The target is a HEAT repeat domain-containing protein from Bacteroidales.

Target sequence: MDYSKKLSDLESIVRSCLMTDEDISFCNKLLLMLTMSSGNPEWVENLCIEIIKSQRNIELRGLAITCIGHLARIHGKINHKNVLTALTSVMDNAELSGRAEDAISDIEMFVKK

Starting antibody, heavy then light variable domain, each numbered sequentially from its own first residue: VH: QVQLVQSGAEVKKPGSSVKVSCKASGYSFEYYNIHWVRQAPGQGLEWMGWINPYDDSTQYNEKFKGRVTITADKSTSTAYMELSSLRSEDTAVYYCARSSKYPFYWGQGTTVTVSS VL: DIQMTQSPSSLSASVGDRVTITCKASQNIRSFLAWYQQKPGKAPKSLISSASTLQSGVPSRFSGSGSGTDFTLTISSLQPEDFATYFCQQLKSSPKTFGQGTKVEIK

A model of the two together, with the target as the first chain:
């Protein structure tokens, strides 16, 4: 049995859920759980970036920003170009900019360059 | 600590241009917007615009559209504001400020005097 | 554009007085409001962010309250160093407009 194929299928299902499911409370809990416990932090990071750039509910987009900060704190590394492009793109958005600043501060504190 | 240090005072004739510099230190310059705000003598504060140094995108107050240009140089951590076609009513102190979830971190101000 | 209207434009007060300054937004800005203090010849100094969050190093006699459209800066016991001009600023949307200011003068 190819576990790599099965994992890829599950990740696709989870991504589809987070990008389309109308139950925002469920999506918030799922995203936070993935952030705190996933063995594939790069995949979770890319998912957060996709959510931040999306037209999804503002609270889910805000949580994705906070989760970027969590990934930085937990793992000490992120894709600087992709992450900072996403975070700086929301700096004029009053609903998101505060969390984006917090995430940038976490990156500066916990990620080695 | 965040610090914004601006260029010195300027005396200009009407119709000319002025370019004020704002050198930032104490943080990663490219990740935070730089705003420009002016204050005419005895008057309130007037927001002029901002620049995102990461991608050089800008937004300007419509009052100044066509006359104000805001730029940034990431290599020197310096933002610039240029105001053209100066009039006597442009006499003011010009401030740069870094945006934050906290209120602005302010430069010391640059006095620009426009007189014949 | 969101208009910010401060009241009063000026006030006279004595050391020890309770001073209240109000700021009204023309649209709902939730809590995206800041308060600044400015002394003559100086740049503005940040006092309050997010309507009510006191900035580091700012004395506890300063407080902010409000949300939506109506906001208040309070100085519970005015000190000699508090004679200054106070500004609010909305940070909800560009242009990030300021109130016209409130001058607090010694009586």
């Amino acid at each position: 049995m190819d576990y790599s194929k099965k994992l890829s299928d599950l990740e696709s299902i989870v991504r589809s859920c987070l990008m389309t499911d109308e139950d925002i409370s469920f999506c918030n809990k799922l995203l936070l759980m993935l952030t705190m416990s996933s063995g594939n932090p790069e995949w979770v990071e890319n998912l957060c970036i996709e959510i931040i750039k999306s037209q999804r509910n503002i609270e889910l987009r805000g949580l994705a920003i906070t989760c970027i900060g969590h990934l930085a704190r937990i793992h000490g590394k992120i894709n600087h170009k992709n992450v900072l492009t996403a975070l700086t793109s929301v700096m004029d958005n009053a609903e998101l900019s505060g969390r984006a600043e917090d995430a940038i501060s976490d990156i500066e504190m916990f990620v080695k360059k | 600590q965040v610090q914004l240090v601006q260029s010195g005072a300027e005396v200009k004739k009407p119709g000319s241009s002025v370019k004020v510099s704002c050198k930032a230190s104490g943080y990663s310059f490219e990740y935070y917007n730089i705003h420009w705000v002016r204050q005419a003598p005895g008057q309130g504060l007037e927001w002029m615009g901002w620049i995102n140094p990461y991608d050089d995108s800008t937004q300007y107050n419509e009052k100044f559209k066509g006359r104000v240009t805001i730029t940034a140089d990431k290599s020197t951590s310096t933002a610039y504001m240029e105001l053209s076609s100066l009039r006597s009513e442009d006499t003011a102190v010009y401030y740069c400020a870094r945006s934050s979830k906290y209120p602005f971190y302010w430069g010391q101000g640059t006095t620009v005097t426009v007189s014949s | 554009d969101i208009q910010m209207t401060q009241s009063p434009s000026s006030l006279s007060a004595s050391v020890g007085d309770r001073v209240t300054i109000t700021c009204k937004a023309s649209q709902n800005i939730r809590s995206f409001l800041a308060w600044y203090q400015q002394k003559p010849g100086k740049a503005p100094k940040s006092l309050i962010s997010s309507a009510s969050t006191l900035q580091s190093g700012v004395p506890s006699r300063f407080s902010g309250s409000g949300s939506g459209t109506d906001f208040t800066l309070t100085i519970s016991s005015l000190q000699p160093e508090d004679f200054a001009t106070y500004f609010c600023q909305q940070l909800k949307s560009s242009p990030k407009t300021f109130g016209q200011g409130t001058k607090v003068e010694i009586k």

The structures and outcomes below are all computed; they reflect how good each interface is predicted to be, and no experiment stands behind them.

Trial 1 combined four heavy-chain mutations: Y32V in CDR-H1, Y54D in CDR-H2, and S99Q and S100E in CDR-H3. In terms of binding the target, the set presumably made the binder far inferior to the current lead, the starting antibody. There, Tyr32 packed on the target's Glu101, Tyr54 lay against its Leu84, Thr85 and Thr88, and Ser100 hydrogen-bonded to Glu101. The variant gave no trustworthy placement on the target. One likely factor is the swap of an aromatic ring for a charged Asp54 beside Leu84, but the four changes were never separated. The lead stayed unchanged.

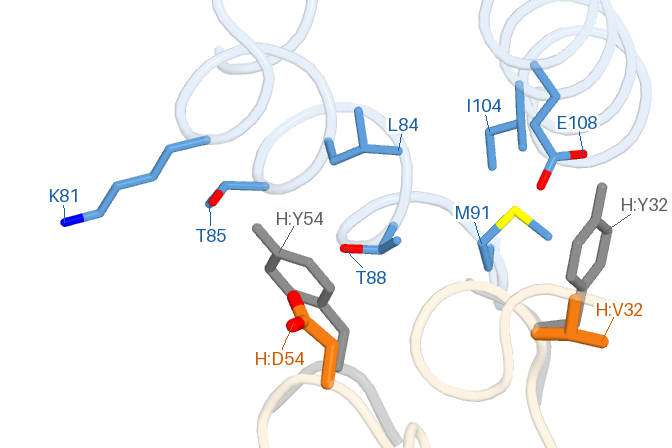
Close-up of heavy Y54D and Y32V, with old side chains gray, new ones orange and target residues blue, including Leu84, Thr85, Thr88 and Met91; the variant is laid onto the earlier design's pose. Dashes in these pictures mark polar contacts in a single prediction; the text counts only contacts that most of the models share.

Trial 2 made one mutation, heavy D55T in CDR-H2. Predicted call: much worse. Asp55 had no steady contact with the target, and the variant's pose could not be modelled with confidence. The contacts therefore offer no explanation for so large a drop. The starting antibody remained the current lead.

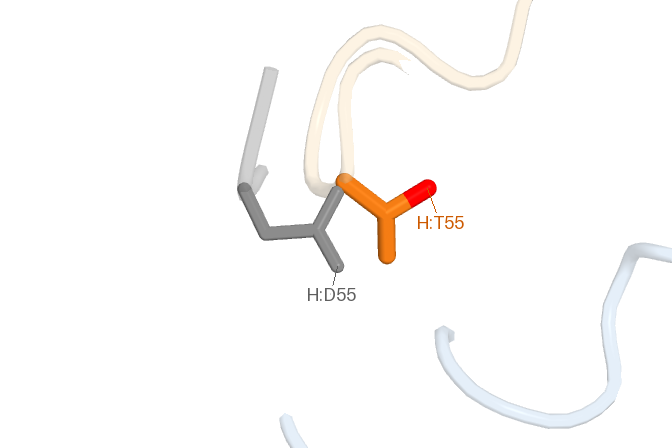
Close-up of heavy D55T; no target residue is close enough to be drawn.

Trial 3 paired heavy Y54F in CDR-H2 with light L91Y in CDR-L3. After these mutations, the binder was predicted to bind tighter. Phe54 kept the packing of Tyr54 on the target's Leu84, Thr85 and Thr88, while Tyr91 packed on Ala94, which Leu91 had only grazed. Elsewhere, heavy Asn52 gained a hydrogen bond to Thr88 and light Lys96 one to the backbone of Asp92, though heavy Lys101 no longer packed on Asp102. The added aromatic contact at light 91 may have helped, but the pair cannot be split. Both mutations entered the current lead.

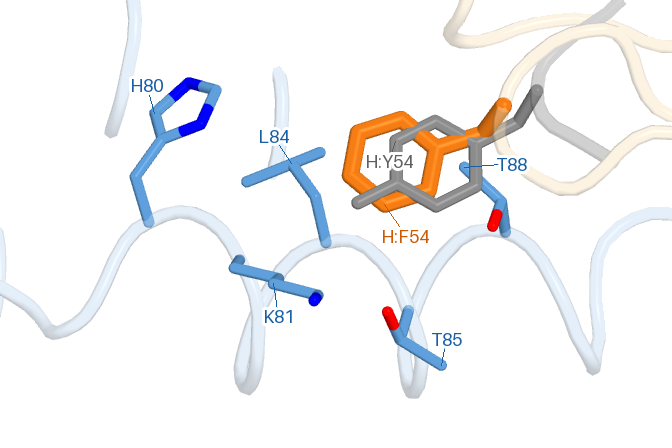
Close-up of heavy Y54F, with the target's His80, Lys81, Leu84, Thr85 and Thr88.

Trial 4 joined heavy N52I in CDR-H2 to light F32Y in CDR-L1. The double variant was predicted to bind less strongly. Asn52 had hydrogen-bonded to the target's Thr88; Ile52 could only pack on it. Light Tyr32 kept the contacts of Phe32 with Ala94 and Glu95. The lost polar contact is a plausible cause, since isoleucine's side chain cannot hydrogen-bond, but neither mutation was tested alone. Neither was kept.

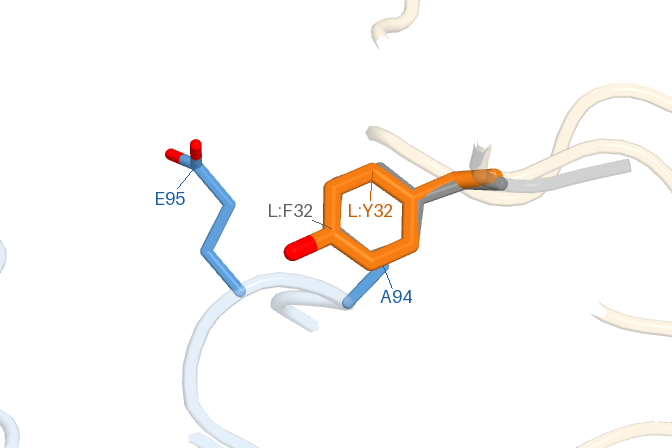
Close-up of light F32Y, with the target's Ala94 and Glu95.

Trial 5 put heavy N52I together with light Y91V. The pair was predicted to compromise affinity for the target severely. Ile52 again packed on the target's Thr88 without the hydrogen bond, and Val91 hardly met Ala94, where Tyr91 had packed. Contacts also disappeared elsewhere on the heavy chain: Tyr31 with Glu108, Tyr32 with Met91, and the hydrogen bond from Trp50 to Asp92. Valine's smaller, non-aromatic side chain probably covers Ala94 less well, though the share owed to each mutation is unknown. The current lead was retained.

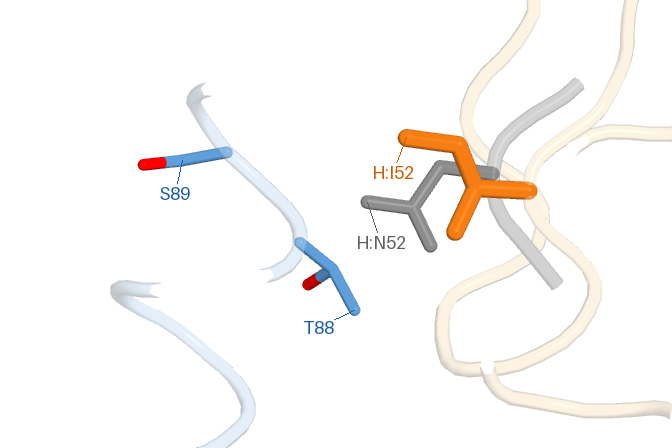
Close-up of heavy N52I, with the target's Thr88 and Ser89.

Trial 6 tested heavy Y31E in CDR-H1 by itself. In terms of binding the target, it presumably made the binder far inferior to the current lead. Tyr31 had packed on the target's Leu84, Ile104 and Glu108; with Glu31, no reliable pose emerged. Since this mutation stood alone, the predicted loss belongs to it. The likely reason is that a negative charge suits neither the greasy Leu84 and Ile104 nor the like-charged Glu108. Tyr31 stayed in the lead.

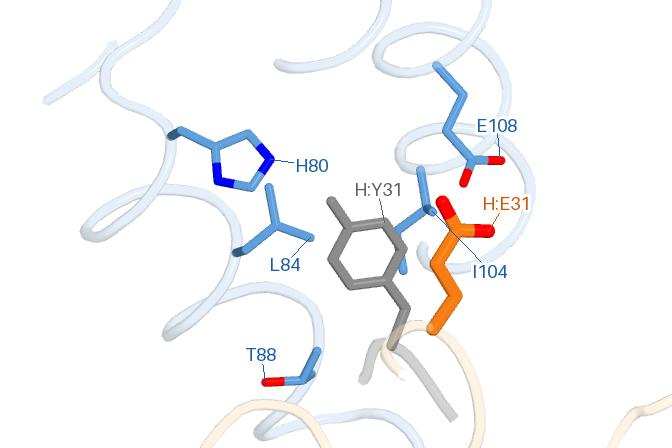
Close-up of heavy Y31E, with the target's His80, Leu84, Thr88, Ile104 and Glu108; the variant is laid onto the earlier design's pose.

Trial 7 brought back heavy D55T, now with light R30K in CDR-L1. Predicted call: better. Thr55 packed on the target's Thr85, where Asp55 had made no steady contact. Lys30 preserved the salt bridge of Arg30 with Glu95 and packed on that residue too, as expected of one positive side chain replacing another. Heavy His35 gained a hydrogen bond to Asp92. D55T had fared badly alone in the starting antibody, so its effect may depend on its surroundings, and R30K's own share is unresolved. Both mutations joined the current lead.

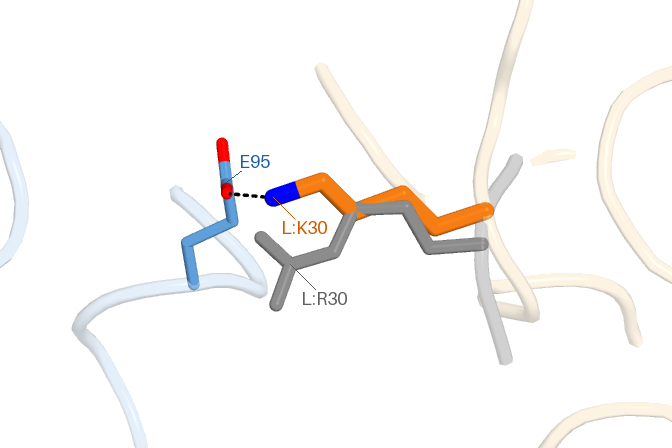
Close-up of light R30K, with the target's Glu95.

Trial 8 combined heavy Y32K in CDR-H1 with heavy N52H in CDR-H2. After these mutations, the binder was predicted to bind much more loosely. Tyr32 had packed on the target's Met91 and Glu101; Lys32 instead hydrogen-bonded to Ser105. His52 packed on Thr88 but lost Asn52's hydrogen bond to it. The pose shifted, bringing heavy Glu30 and Tyr31 to Lys113 and heavy Lys101 onto Asp102, while heavy His35, light Tyr91 and light Lys96 lost their contacts with Asp92 or Ala94. Lysine's lack of an aromatic ring may explain the lost packing at Met91, but the mutations cannot be told apart. The lead stood.

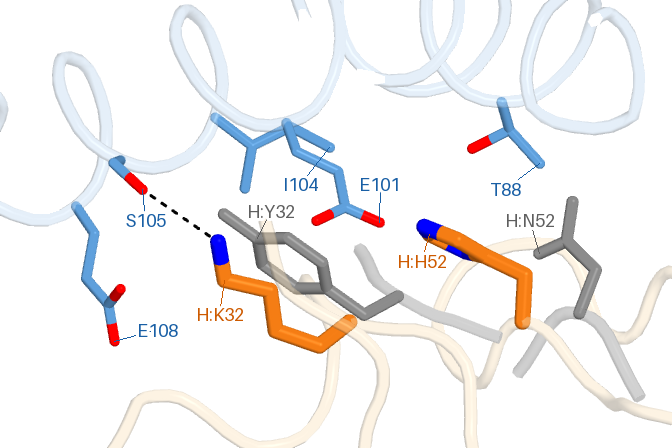
Close-up of heavy Y32K and N52H, with the target's Thr88, Glu101, Ile104, Ser105 and Glu108; the old binder is laid onto the new pose.

Trial 9 gathered heavy N33K in CDR-H1, heavy S99R and S100L in CDR-H3, and light F32Y in CDR-L1. The four-mutation variant was predicted to bind far less strongly. Asn33 and Ser99 had both hydrogen-bonded to the target's Asp92, Ser100 had made slight contact nearby, and light Phe32 had packed on Ala94 and Glu95. No dependable pose was found for the variant. Opposite charges might have drawn Lys33 and Arg99 to Asp92, so charge alone does not account for the result; the extra bulk may have been a problem. None of the four was carried forward.

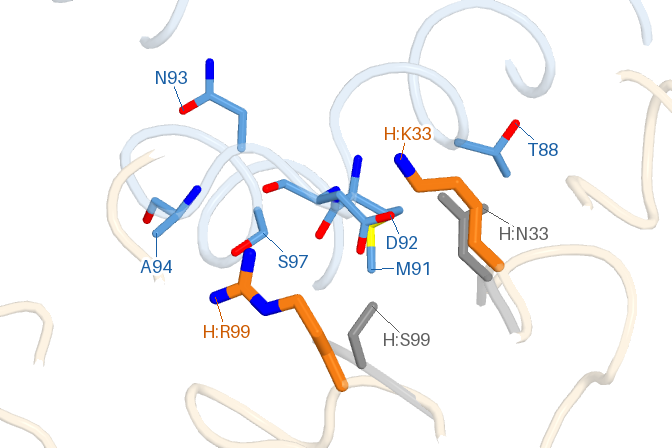
Close-up of heavy S99R and N33K, with the target's Met91, Asp92, Asn93, Ala94 and other nearby residues; the variant is laid onto the earlier design's pose.

Trial 10 changed only heavy Asn33, through N33L. The mutation was predicted to boost affinity for the target. Asn33 had hydrogen-bonded to and packed on Asp92; Leu33 packed on both Met91 and Asp92. Heavy Tyr31 now also packed on His80, and heavy Arg98 formed a salt bridge with Glu101, while heavy His35 and light Lys96 lost hydrogen bonds at Asp92. A hydrophobic side chain probably suits Met91 better than a polar one. N33L became part of the current lead.

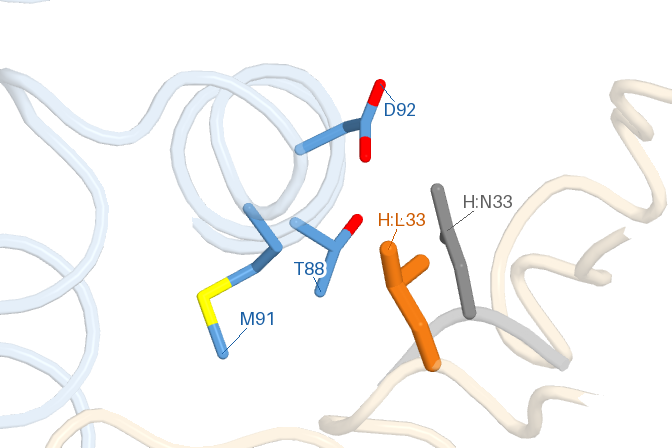
Close-up of heavy N33L, with the target's Thr88, Met91 and Asp92.

Trial 11 combined heavy P103A in CDR-H3 with light S31K and L33V in CDR-L1 and light K92L in CDR-L3. In terms of binding the target, the set presumably made the binder superior to the current lead. Yet heavy 103 and light 31 and 33 had no steady target contact before or after, and light 92 only skimmed Ala94 in both versions. The contacts do not explain the gain, nor show which mutation mattered. All four were adopted.

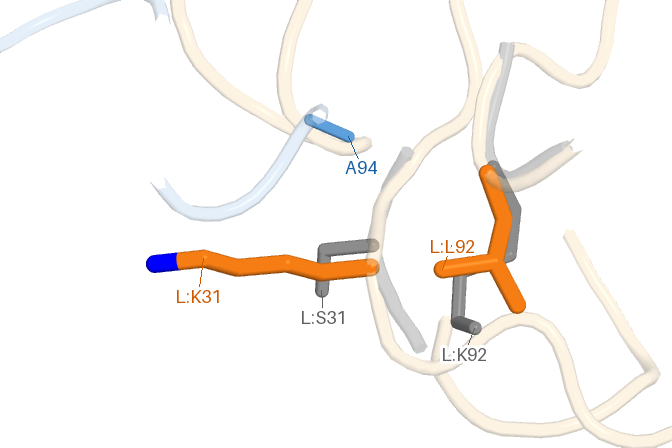
Close-up of light K92L and S31K, with the target's Ala94.

Trial 12 assembled heavy Y32R, F54P and R98T with light F32L. Predicted call: worse. Arg32 gave up Tyr32's packing on the target's Met91 and Glu101 for a salt bridge with Glu108. Pro54 lost Phe54's packing on Lys81, Leu84, Thr85 and Thr88, and Thr98 lost Arg98's salt bridge with Glu101. Light Leu32 moved from Ala94 and Glu95 to Gly98 and Arg99 in a different pose. Losing the aromatic ring at heavy 54 probably contributed, but the blame cannot be divided. The lead was unchanged.

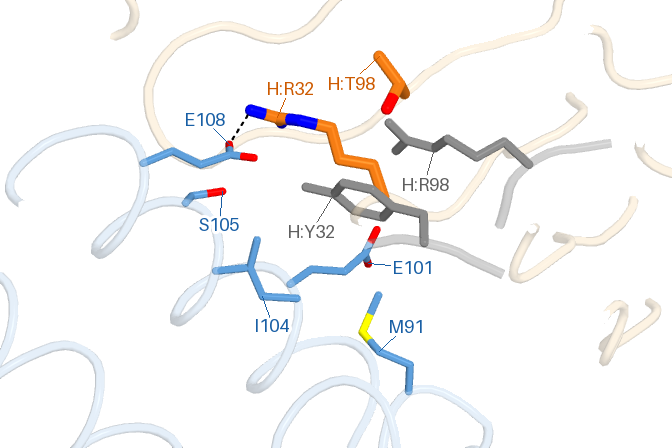
Close-up of heavy Y32R and R98T, with the target's Met91, Glu101, Ile104, Ser105 and Glu108.

Trial 13 introduced heavy L33M, N52H, T55L and R98M. After these mutations, the binder was again predicted to bind much more loosely. Met33 kept Met91 but lost Asp92; His52 packed on Thr88 and Met91 without Asn52's hydrogen bonds to Thr88; Leu55 packed on Thr85; and Met98 lost the salt bridge with Glu101. Heavy Tyr32 and Phe54 lost some packing, though light Lys30 now packed on Glu95. Uncharged methionine cannot replace arginine's ionic contact, a likely part of the loss. All four mutations were dropped.

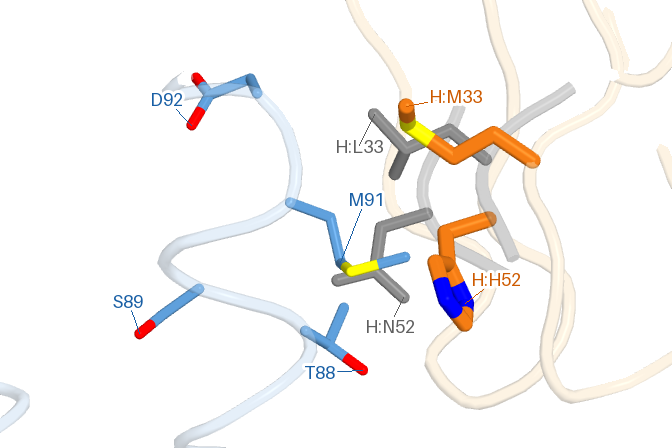
Close-up of heavy N52H and L33M, with the target's Thr88, Ser89, Met91 and Asp92.

Trial 14 made the single mutation light S93T in CDR-L3. The variant was predicted to bind about as strongly. Neither Ser93 nor Thr93 had a steady target contact. Neighboring light Ser94 gained a hydrogen bond to the target's Asp92, without a clear predicted benefit. The two side chains are similar in size and polarity, which fits the result. S93T was not carried forward.

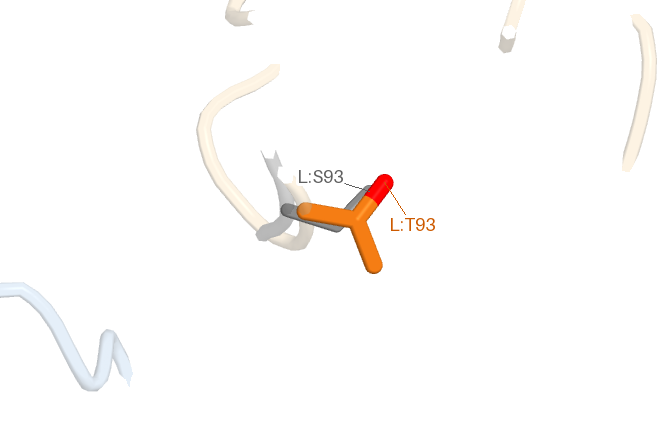
Close-up of light S93T; no target residue is close enough to be drawn.

Trial 15 tested heavy E30Q in CDR-H1. The mutation was predicted to spare affinity for the target, leaving it about the same. Both Glu30 and Gln30 made only marginal contact with Thr88, so removing the charge probably mattered little there. Glu30 stayed.

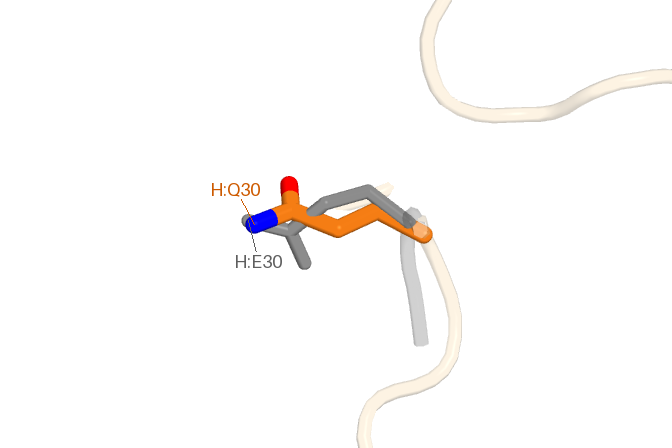
Close-up of heavy E30Q; no target residue is close enough to be drawn.

The best design overall was the lead established in trial 11, predicted to be far better than the starting antibody. It carries heavy N33L, Y54F, D55T and P103A, and light R30K, S31K, L33V, L91Y and K92L.

Final sequence: VH: QVQLVQSGAEVKKPGSSVKVSCKASGYSFEYYLIHWVRQAPGQGLEWMGWINPFTDSTQYNEKFKGRVTITADKSTSTAYMELSSLRSEDTAVYYCARSSKYAFYWGQGTTVTVSS VL: DIQMTQSPSSLSASVGDRVTITCKASQNIKKFVAWYQQKPGKAPKSLISSASTLQSGVPSRFSGSGSGTDFTLTISSLQPEDFATYFCQQYLSSPKTFGQGTKVEIK

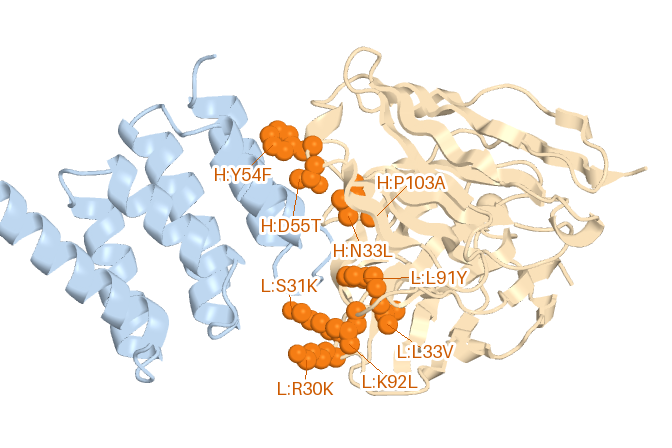
The whole final complex, with the target pale blue, the binder pale orange, and the side chains that differ from the start shown as orange spheres.

For this target, the predictions favor an aromatic, hydrophobic core framed by polar and positively charged contacts. On the heavy chain, Tyr31 should stay: glutamate there was predicted to be far worse on its own. Leu33 suits Met91, and its gain was also isolated. Phe54 packs well around Leu84, whereas aspartate and proline appeared only in losing combinations. Tyr32 looks worth keeping too, since valine, lysine and arginine all lost, though always in company.

Asn52 should probably keep its hydrogen bonds to Thr88; isoleucine and histidine never featured in a gain, but neither was tested alone. Arg98 and Lys101 answer the acidic Glu101 and Asp102, and Ser28 and Ser100 add hydrogen bonds to Glu108 and Glu101. On the light chain, a positive residue at 30 pairs with Glu95, while Phe32 and Tyr91 cover Ala94.

The predictions advise against negative charge at heavy 31, and against assuming that positive charge helps anywhere near the acidic patch: lysine or arginine at heavy 32, lysine at 33 and arginine at 99 all sat in losing sets. Heavy 55 calls for caution, because D55T lost alone but was later part of a gain. The contact-free changes of trial 11 are best treated as a group whose benefit remains unexplained.